# A nanobody interface on ribosomal protein eS24

The starting design was a 125-residue nanobody seated against the strands of small ribosomal subunit protein eS24 from Acidilobus, with further contacts on nearby loops and helices.

Target sequence: MIEEGDIMQAAKKVELGDGTWLEVLSERRNEVLKRLEVEALAHHELKSTPSRASLREAIAKAYGKPADAVYVKNIYTSYGVGLSRVHVHIYDTHEDAVKVEPTYVLARHGEAEKKTAKAKQAGGGGQRQ

Starting binder sequence: QVQLVESGGGSVQAGGSLRLSCAASGSTSSILLVGWFRQAPGKEREGVAALRKTLGNTYYANSVKGRFTVSLDNAKNTVYLQMNSLKPEDTALYYCAAGLVFTNNVSRPANYDYWGQGTQVTVSA

Modelled complex:
């Protein structure tokens, strides 16, 4: 714990480019699933909840990843205060993501057909917790 | 499992500089947070500096800001603390720490999963 007089300063913001920005609250690496699991708070004062697509693009840019390696899982908005809690998975590769993400998540990112191909391939040995 | 070994401590006169090193070994790819802590005799352990591995953000206690610099050499799995303009108040046992989870509360020792043995820094007037 840092005492009040010796407070460590906050990290850089992730900008969405319209005055909306993300504050990353936590990151956790999942080596088994080859992904970074991120919790963030989107600050969108006087603006509507950011779209899944805009979050995907901004996060991908910030982390130096292609957009198709980033999957926005949940967006929970606190209406009236311009804050949304966002849960994101950032995979090492797109292929890693398709192996793991449920069909409904892929569909929300416009990729439902990828899960069909994944299901055929996974029948041979894909077990995950 | 991660092992952390500090080095570079020693005695120096006020105004001097030291560079601490923290060599990490083991399963280091899962580390997302690295911190330097210090503990002077009779005092609580306090956060000095921290580094977020993913985006490279750095964090400093107000008492060391502008004088200390934390950095990471990924190729060597080594974290450094460059300490300039040292003061007698900087005298302490310095610890390197690593966390598997990054959180914004980087000064909290409980957020770090692995700790080194510490290296002594003594600054004489």
């Amino acid at each position: 714990m840092i005492e009040e007089g010796d407070i460590m300063q906050a990290a850089k913001k992730v900008e969405l480019g319209d005055g909306t920005w993300l504050e990353v609250l936590s990151e956790r690496r999942n080596e088994v699933l080859k992904r970074l699991e991120v919790e963030a708070l989107a600050h969108h004062e006087l603006k509507s909840t950011p779209s899944r697509a805009s979050l995907r693009e901004a996060i991908a840019k910030a982390y130096g990843k292609p957009a198709d390696a980033v999957y926005v899982k949940n967006i929970y908005t606190s209406y009236g205060v311009g804050l949304s809690r966002v849960h994101v998975h950032i995979y090492d590769t797109h292929e890693d993501a398709v192996k793991v993400e449920p069909t409904y998540v892929l569909a929300r990112h416009g990729e439902a057909e990828k899960k069909t191909a994944k299901a055929k391939q996974a029948g041979g040995g894909g077990q995950r917790q | 499992q991660v092992q952390l070994v500090e080095s570079g401590g020693g005695s120096v006169q006020a105004g001097g500089s030291l560079r601490l090193s923290c060599a990490a070994s083991g399963s280091t790819s899962s580390i997302l947070l690295v911190g330097w802590f210090r503990q002077a005799p009779g005092k609580e352990r306090e956060g000095v500096a921290a580094l977020r591995k993913t985006l490279g953000n750095t964090y400093y206690a107000n008492s060391v800001k502008g004088r200390f610099t934390v950095s990471l050499d990924n190729a060597k799995n080594t974290v450094y603390l460059q300490m300039n303009s040292l003061k007698p108040e900087d005298t302490a046992l310095y610890y390197c720490a690593a966390g598997l989870v990054f959180t914004n509360n980087v000064s909290r020792p409980a957020n770090y999963d692995y700790w080194g043995q510490g290296t002594q820094v003594t600054v004489s007037a």

Numbering runs sequentially along each chain and follows no antibody scheme. All structures and binding effects here came from computation, not measurement.

In the binder's CDR1, S29 and S30 hydrogen-bonded to target E31, and L32 lay against target E27, R28, R29 and L36. CDR2 met target E27 and Y63, while CDR3 paired its backbone with target L25 and E27. Binder Y59, A61, S63, V106 and S107 covered parts of the target's D6 to A11 stretch.

## The interface rim and target E27

Round 1 made N57D in CDR2, where the asparagine only grazed target A11 and K12. The variant showed far poorer predicted binding and could not be placed reliably on the target. Such faint contacts did not explain so large a loss.

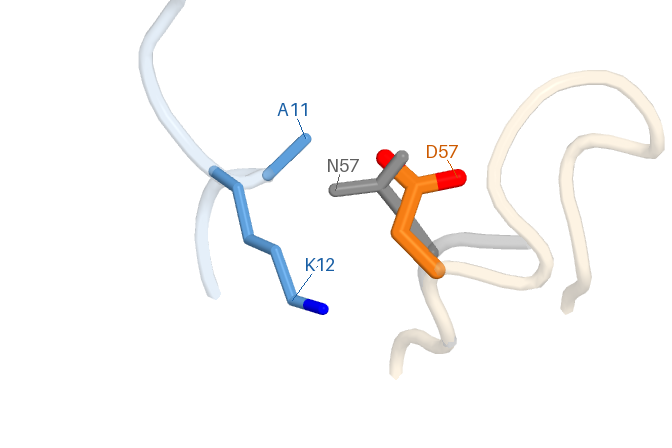
N57D near target A11 and K12, with the old side chain gray, the new one orange and target residues blue. Each close-up shows one of several predicted models, with close polar atoms joined by dashes; the text goes by what most predictions agree on, which may be fewer bonds.

Round 2 made S107W in CDR3, where the serine rested on target M8. The variant was predicted to outperform the starting design and became the current lead. The pose shifted, and the tryptophan held no lasting target contact, so its bulk may have acted indirectly, through loop shape or the binder's seating.

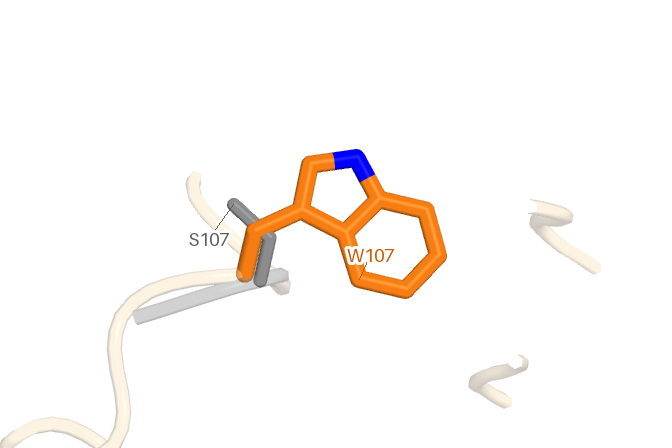
S107W, with no target residue close enough to be drawn.

Round 3 made R52D in CDR2. The arginine lay against target V24, formed a salt bridge with target E27 and hydrogen-bonded to target Y63. The mutant was expected to bind far less avidly than the current lead, and no dependable pose emerged. In this background, the likely cost was losing the bridge and placing a negative charge near the glutamate.

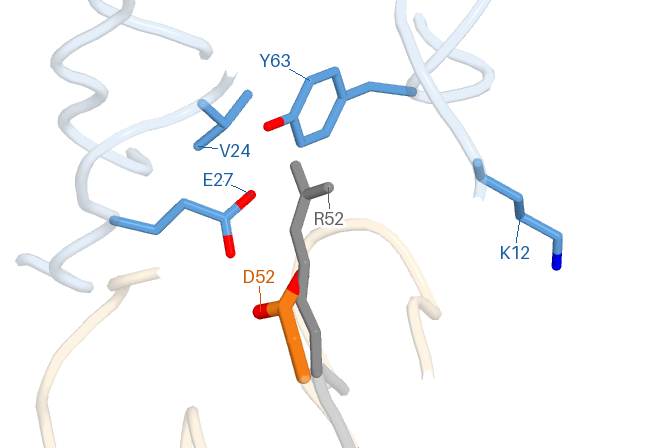
R52D with target K12, V24, E27 and Y63.

## CDR3 and CDR2 along the target strand

Round 4 made L100S/F102W in CDR3. Binder L100 skimmed target E27, R28 and R29, while F102 sat on target S26 and E27 and shared a backbone hydrogen bond with the latter. Predicted binding improved, and both substitutions were carried forward.

S100 gained a backbone hydrogen bond with target R29. W102 kept the phenylalanine's contacts and extended to target V24, which binder R52 no longer covered. A broader ring and added backbone pairing plausibly suited this strand, though the round did not separate their contributions.

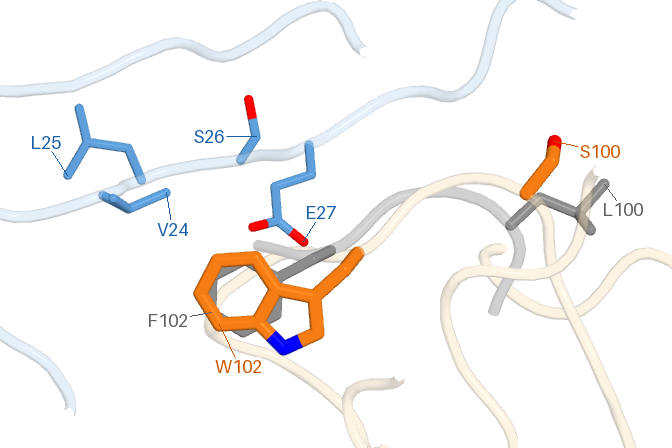
L100S/F102W beside target V24, L25, S26 and E27.

Round 5 made T54F/N57D in CDR2. Binder T54 hydrogen-bonded to target E27 and nestled against it and target L36 and Y63; N57 brushed target K12. As modelled, the variant bound far worse, with no trustworthy placement. Phenylalanine removed a hydroxyl and may have crowded the site, but N57D had already been damaging alone, so T54F could not be judged separately.

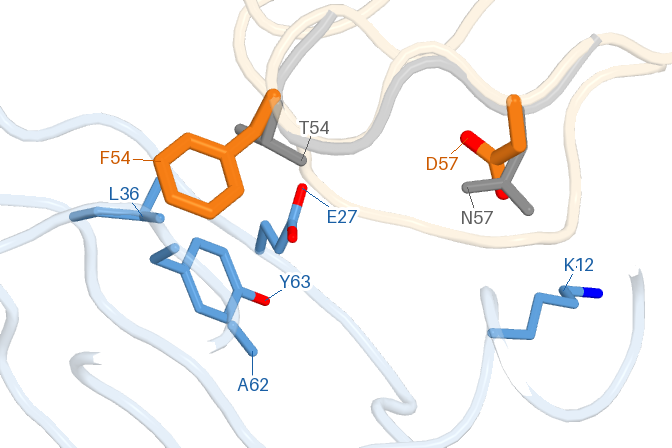
T54F/N57D with target K12, E27, L36, A62 and Y63.

Round 6 made N104Q in CDR3, where the asparagine by then had only glancing contact with target E23, V24 and L25. On the prediction, I judged it a heavy loss for binding. No convincing complex formed. The extra methylene may have fitted poorly while binder R52 was present, though the contacts offered no clear cause.

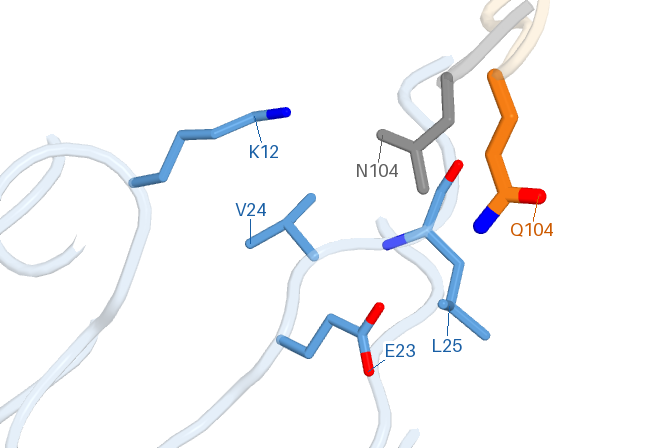
N104Q near target K12, E23, V24 and L25.

Round 7 made R52F, replacing the CDR2 arginine that bridged to target E27. The variant showed much poorer computed binding and lacked a reliable pose. An uncharged ring could not form a salt bridge, which suggested that this position needed to pair with a target charge.

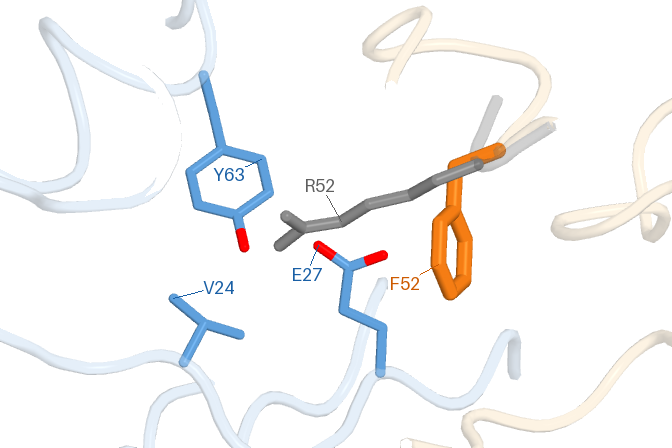
R52F with target V24, E27 and Y63.

Round 8 made W102F in CDR3, where the tryptophan covered target V24, S26 and E27 and paired with the E27 backbone. The variant was predicted to fall far short of the current lead, and its placement was uncertain. Because binder S100 remained, this isolated the tryptophan's importance, probably owed to its larger packing surface.

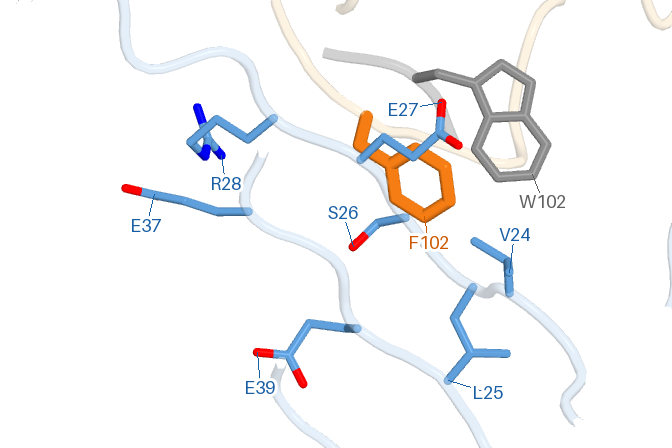
W102F beside the target stretch from V24 to R28.

Round 9 made N57D/W102Y, changing the binder's light contact with target K12 and its ring over target V24, S26 and E27. The mutant was expected to bind much less avidly than the current lead and gave no credible pose. Tyrosine may have been too small a replacement for the indole, but N57D confounded that reading.

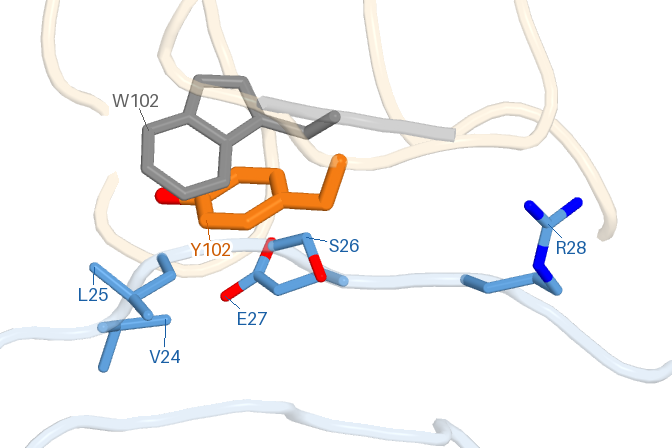
W102Y with target V24, L25, S26, E27 and R28.

## The surface between target Y63, K12 and V24

Round 10 made L55I in CDR2, where the leucine leaned on target Y63. Predicted binding worsened sharply, leaving no well-defined complex. Isoleucine is similarly hydrophobic but branches closer to the backbone, so side-chain shape or loop conformation was the likely problem.

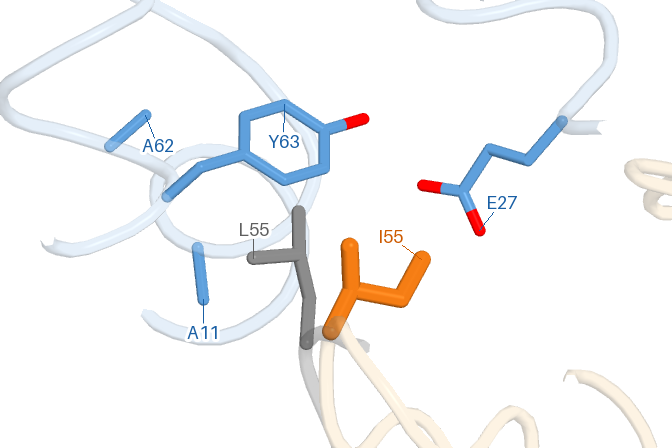
L55I near target A11, E27, A62 and Y63.

Round 11 made R52D/N104Q across CDR2 and CDR3. Binder R52 held the salt bridge to target E27, and N104 lay loosely by target E23, V24 and L25. The variant bound better in the model and became the current lead.

The pose shifted, and D52 now lay against target K12 and formed a salt bridge with it. Q104 hydrogen-bonded to target E23 and the V24 backbone and rested on target L25. Binder T54 gained a hydrogen bond to target K12, and L55 gained packing against target K12 and A62.

Each substitution had been strongly unfavorable alone, N104Q on this same parent and R52D on an earlier one. They appeared to depend on each other: the short aspartate may have allowed a seating around the lysine in which the longer glutamine could reach its partners.

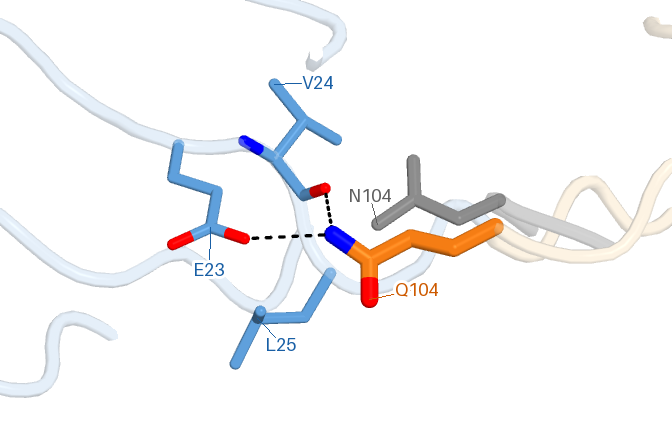
N104Q with target E23, V24 and L25.

Round 12 made V101T/W102F in CDR3. Binder V101 rested on target R28, while W102 now spanned target K12, V24, L25 and S26 and kept its backbone bond to target E27. I counted this a loss for predicted binding. T101 only skimmed target E27 and R28. F102 kept the backbone bond but traded packing on target L25 for E27, and binder T54 came away from target L36. Thinner hydrophobic contact was a plausible cause, not attributable to either substitution from this round alone.

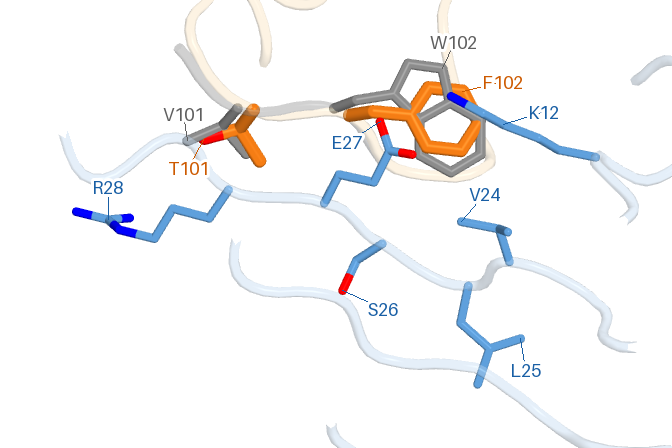
V101T/W102F with target K12 and V24 through R28.

Round 13 made W102F by itself, at the same tryptophan over target K12 and V24 through S26. The variant showed far poorer predicted binding than the current lead. Again the ring exchanged target L25 for E27, and binder T54 lost target L36. The backbone bond survived, which pointed to the indole's reach as the important feature. The contacts did not explain why the loss had been milder with V101T present.

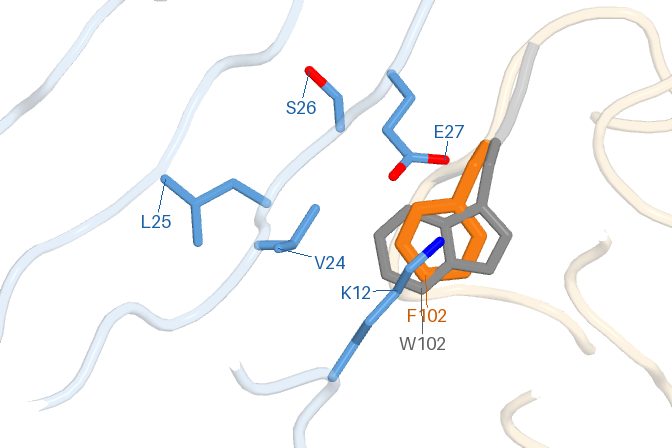
W102F against target K12, V24, L25, S26 and E27.

Round 14 made L55R in CDR2, where the leucine fitted against target K12, A62 and Y63. The variant was computed to underperform the current lead. Arginine kept the contact with target Y63 and hydrogen-bonded to the target K13 backbone, but gave up the other packing. Binder T54 also lost its bond to target K12, and W102 left target L25. A long cation beside the lysine probably disturbed more than one new hydrogen bond could repay.

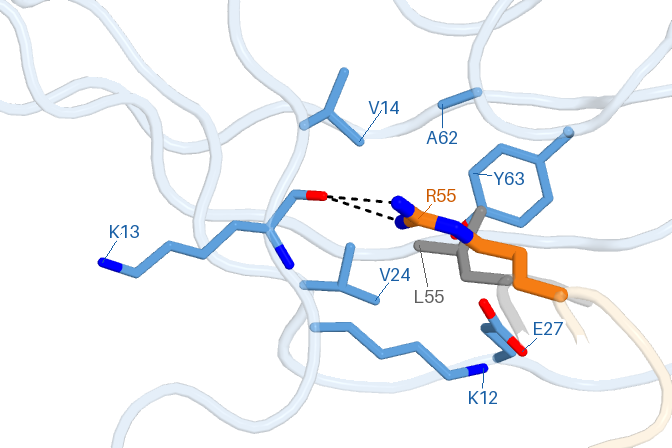
L55R among target K12, K13, V14, A62 and Y63.

## Around target M8, R28 and K12

Round 15 made V101T/W107S in CDR3. The valine lay on target R28, and the tryptophan had no persistent partner. The mutant was expected to bind about as well as the current lead, which was retained. T101 made only marginal contact with target E27 and R28, while S107 hydrogen-bonded to the target M8 backbone. Binder A61 and S63 regained target D6, and V106 regained target M8. These gains may have offset looser packing at position 101, or neither substitution mattered much here.

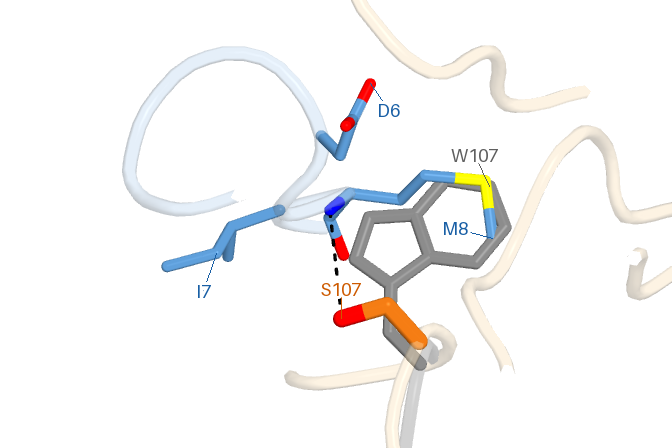
W107S near target D6, I7 and M8.

Round 16 made L32Y/D52W across CDR1 and CDR2. Binder L32 sat among target E27, R28, R29 and L36, and D52 was paired with target K12. Modelled binding worsened greatly, and no reliable pose remained. Both side chains grew and the salt bridge was forfeited, so crowding, lost charge pairing or both could have been responsible.

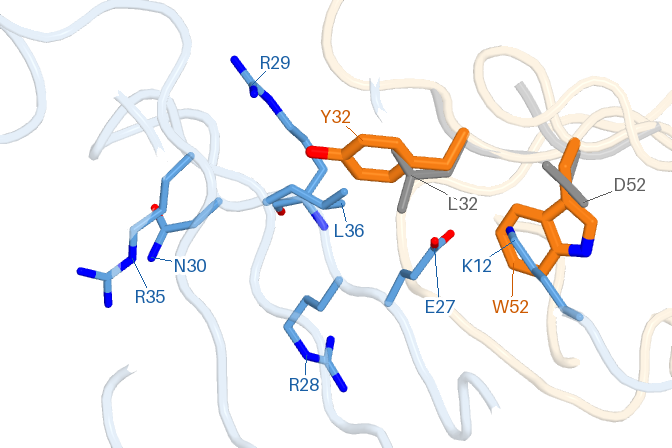
L32Y/D52W with target K12, E27, R28, R29 and L36.

## The interface as a whole

The best design was the round 11 lead, carrying R52D/L100S/F102W/N104Q/S107W. It was predicted to bind far better than the start, with a confidently modelled interface.

Final binder sequence: QVQLVESGGGSVQAGGSLRLSCAASGSTSSILLVGWFRQAPGKEREGVAALDKTLGNTYYANSVKGRFTVSLDNAKNTVYLQMNSLKPEDTALYYCAAGSVWTQNVWRPANYDYWGQGTQVTVSA

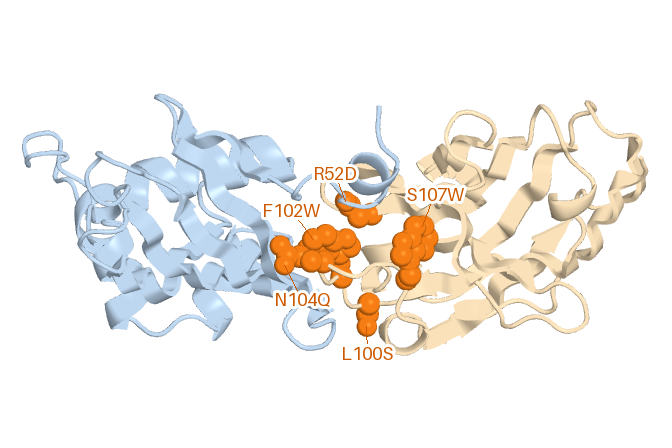
The whole final complex, with the target pale blue, the binder pale orange and side chains that differ from the start as orange spheres.

The predictions favored a CDR3 that followed the target strand from E23 to R29, with backbone hydrogen bonds from binder positions 100 and 102 and a broad tryptophan ring at 102. In CDR2 they favored a charged residue at 52, best as aspartate facing target K12 together with glutamine at 104, and leucine at 55 against target K12, A62 and Y63.

The best model also kept binder T54 hydrogen-bonded to target K12 and E27, S29 bonded to target E31, and aliphatic L32 and V101 against target R28, although none was tested singly. Tryptophan at binder 107 helped early but later appeared replaceable.

The predictions argued against smaller rings at binder 102, aromatics at 52, isoleucine or arginine at 55, and aspartate at 57. Aromatics at 32 and 54 were suspect, though tried only in pairs. D52 and Q104 were favored only together, so they are best moved into a new design as a unit.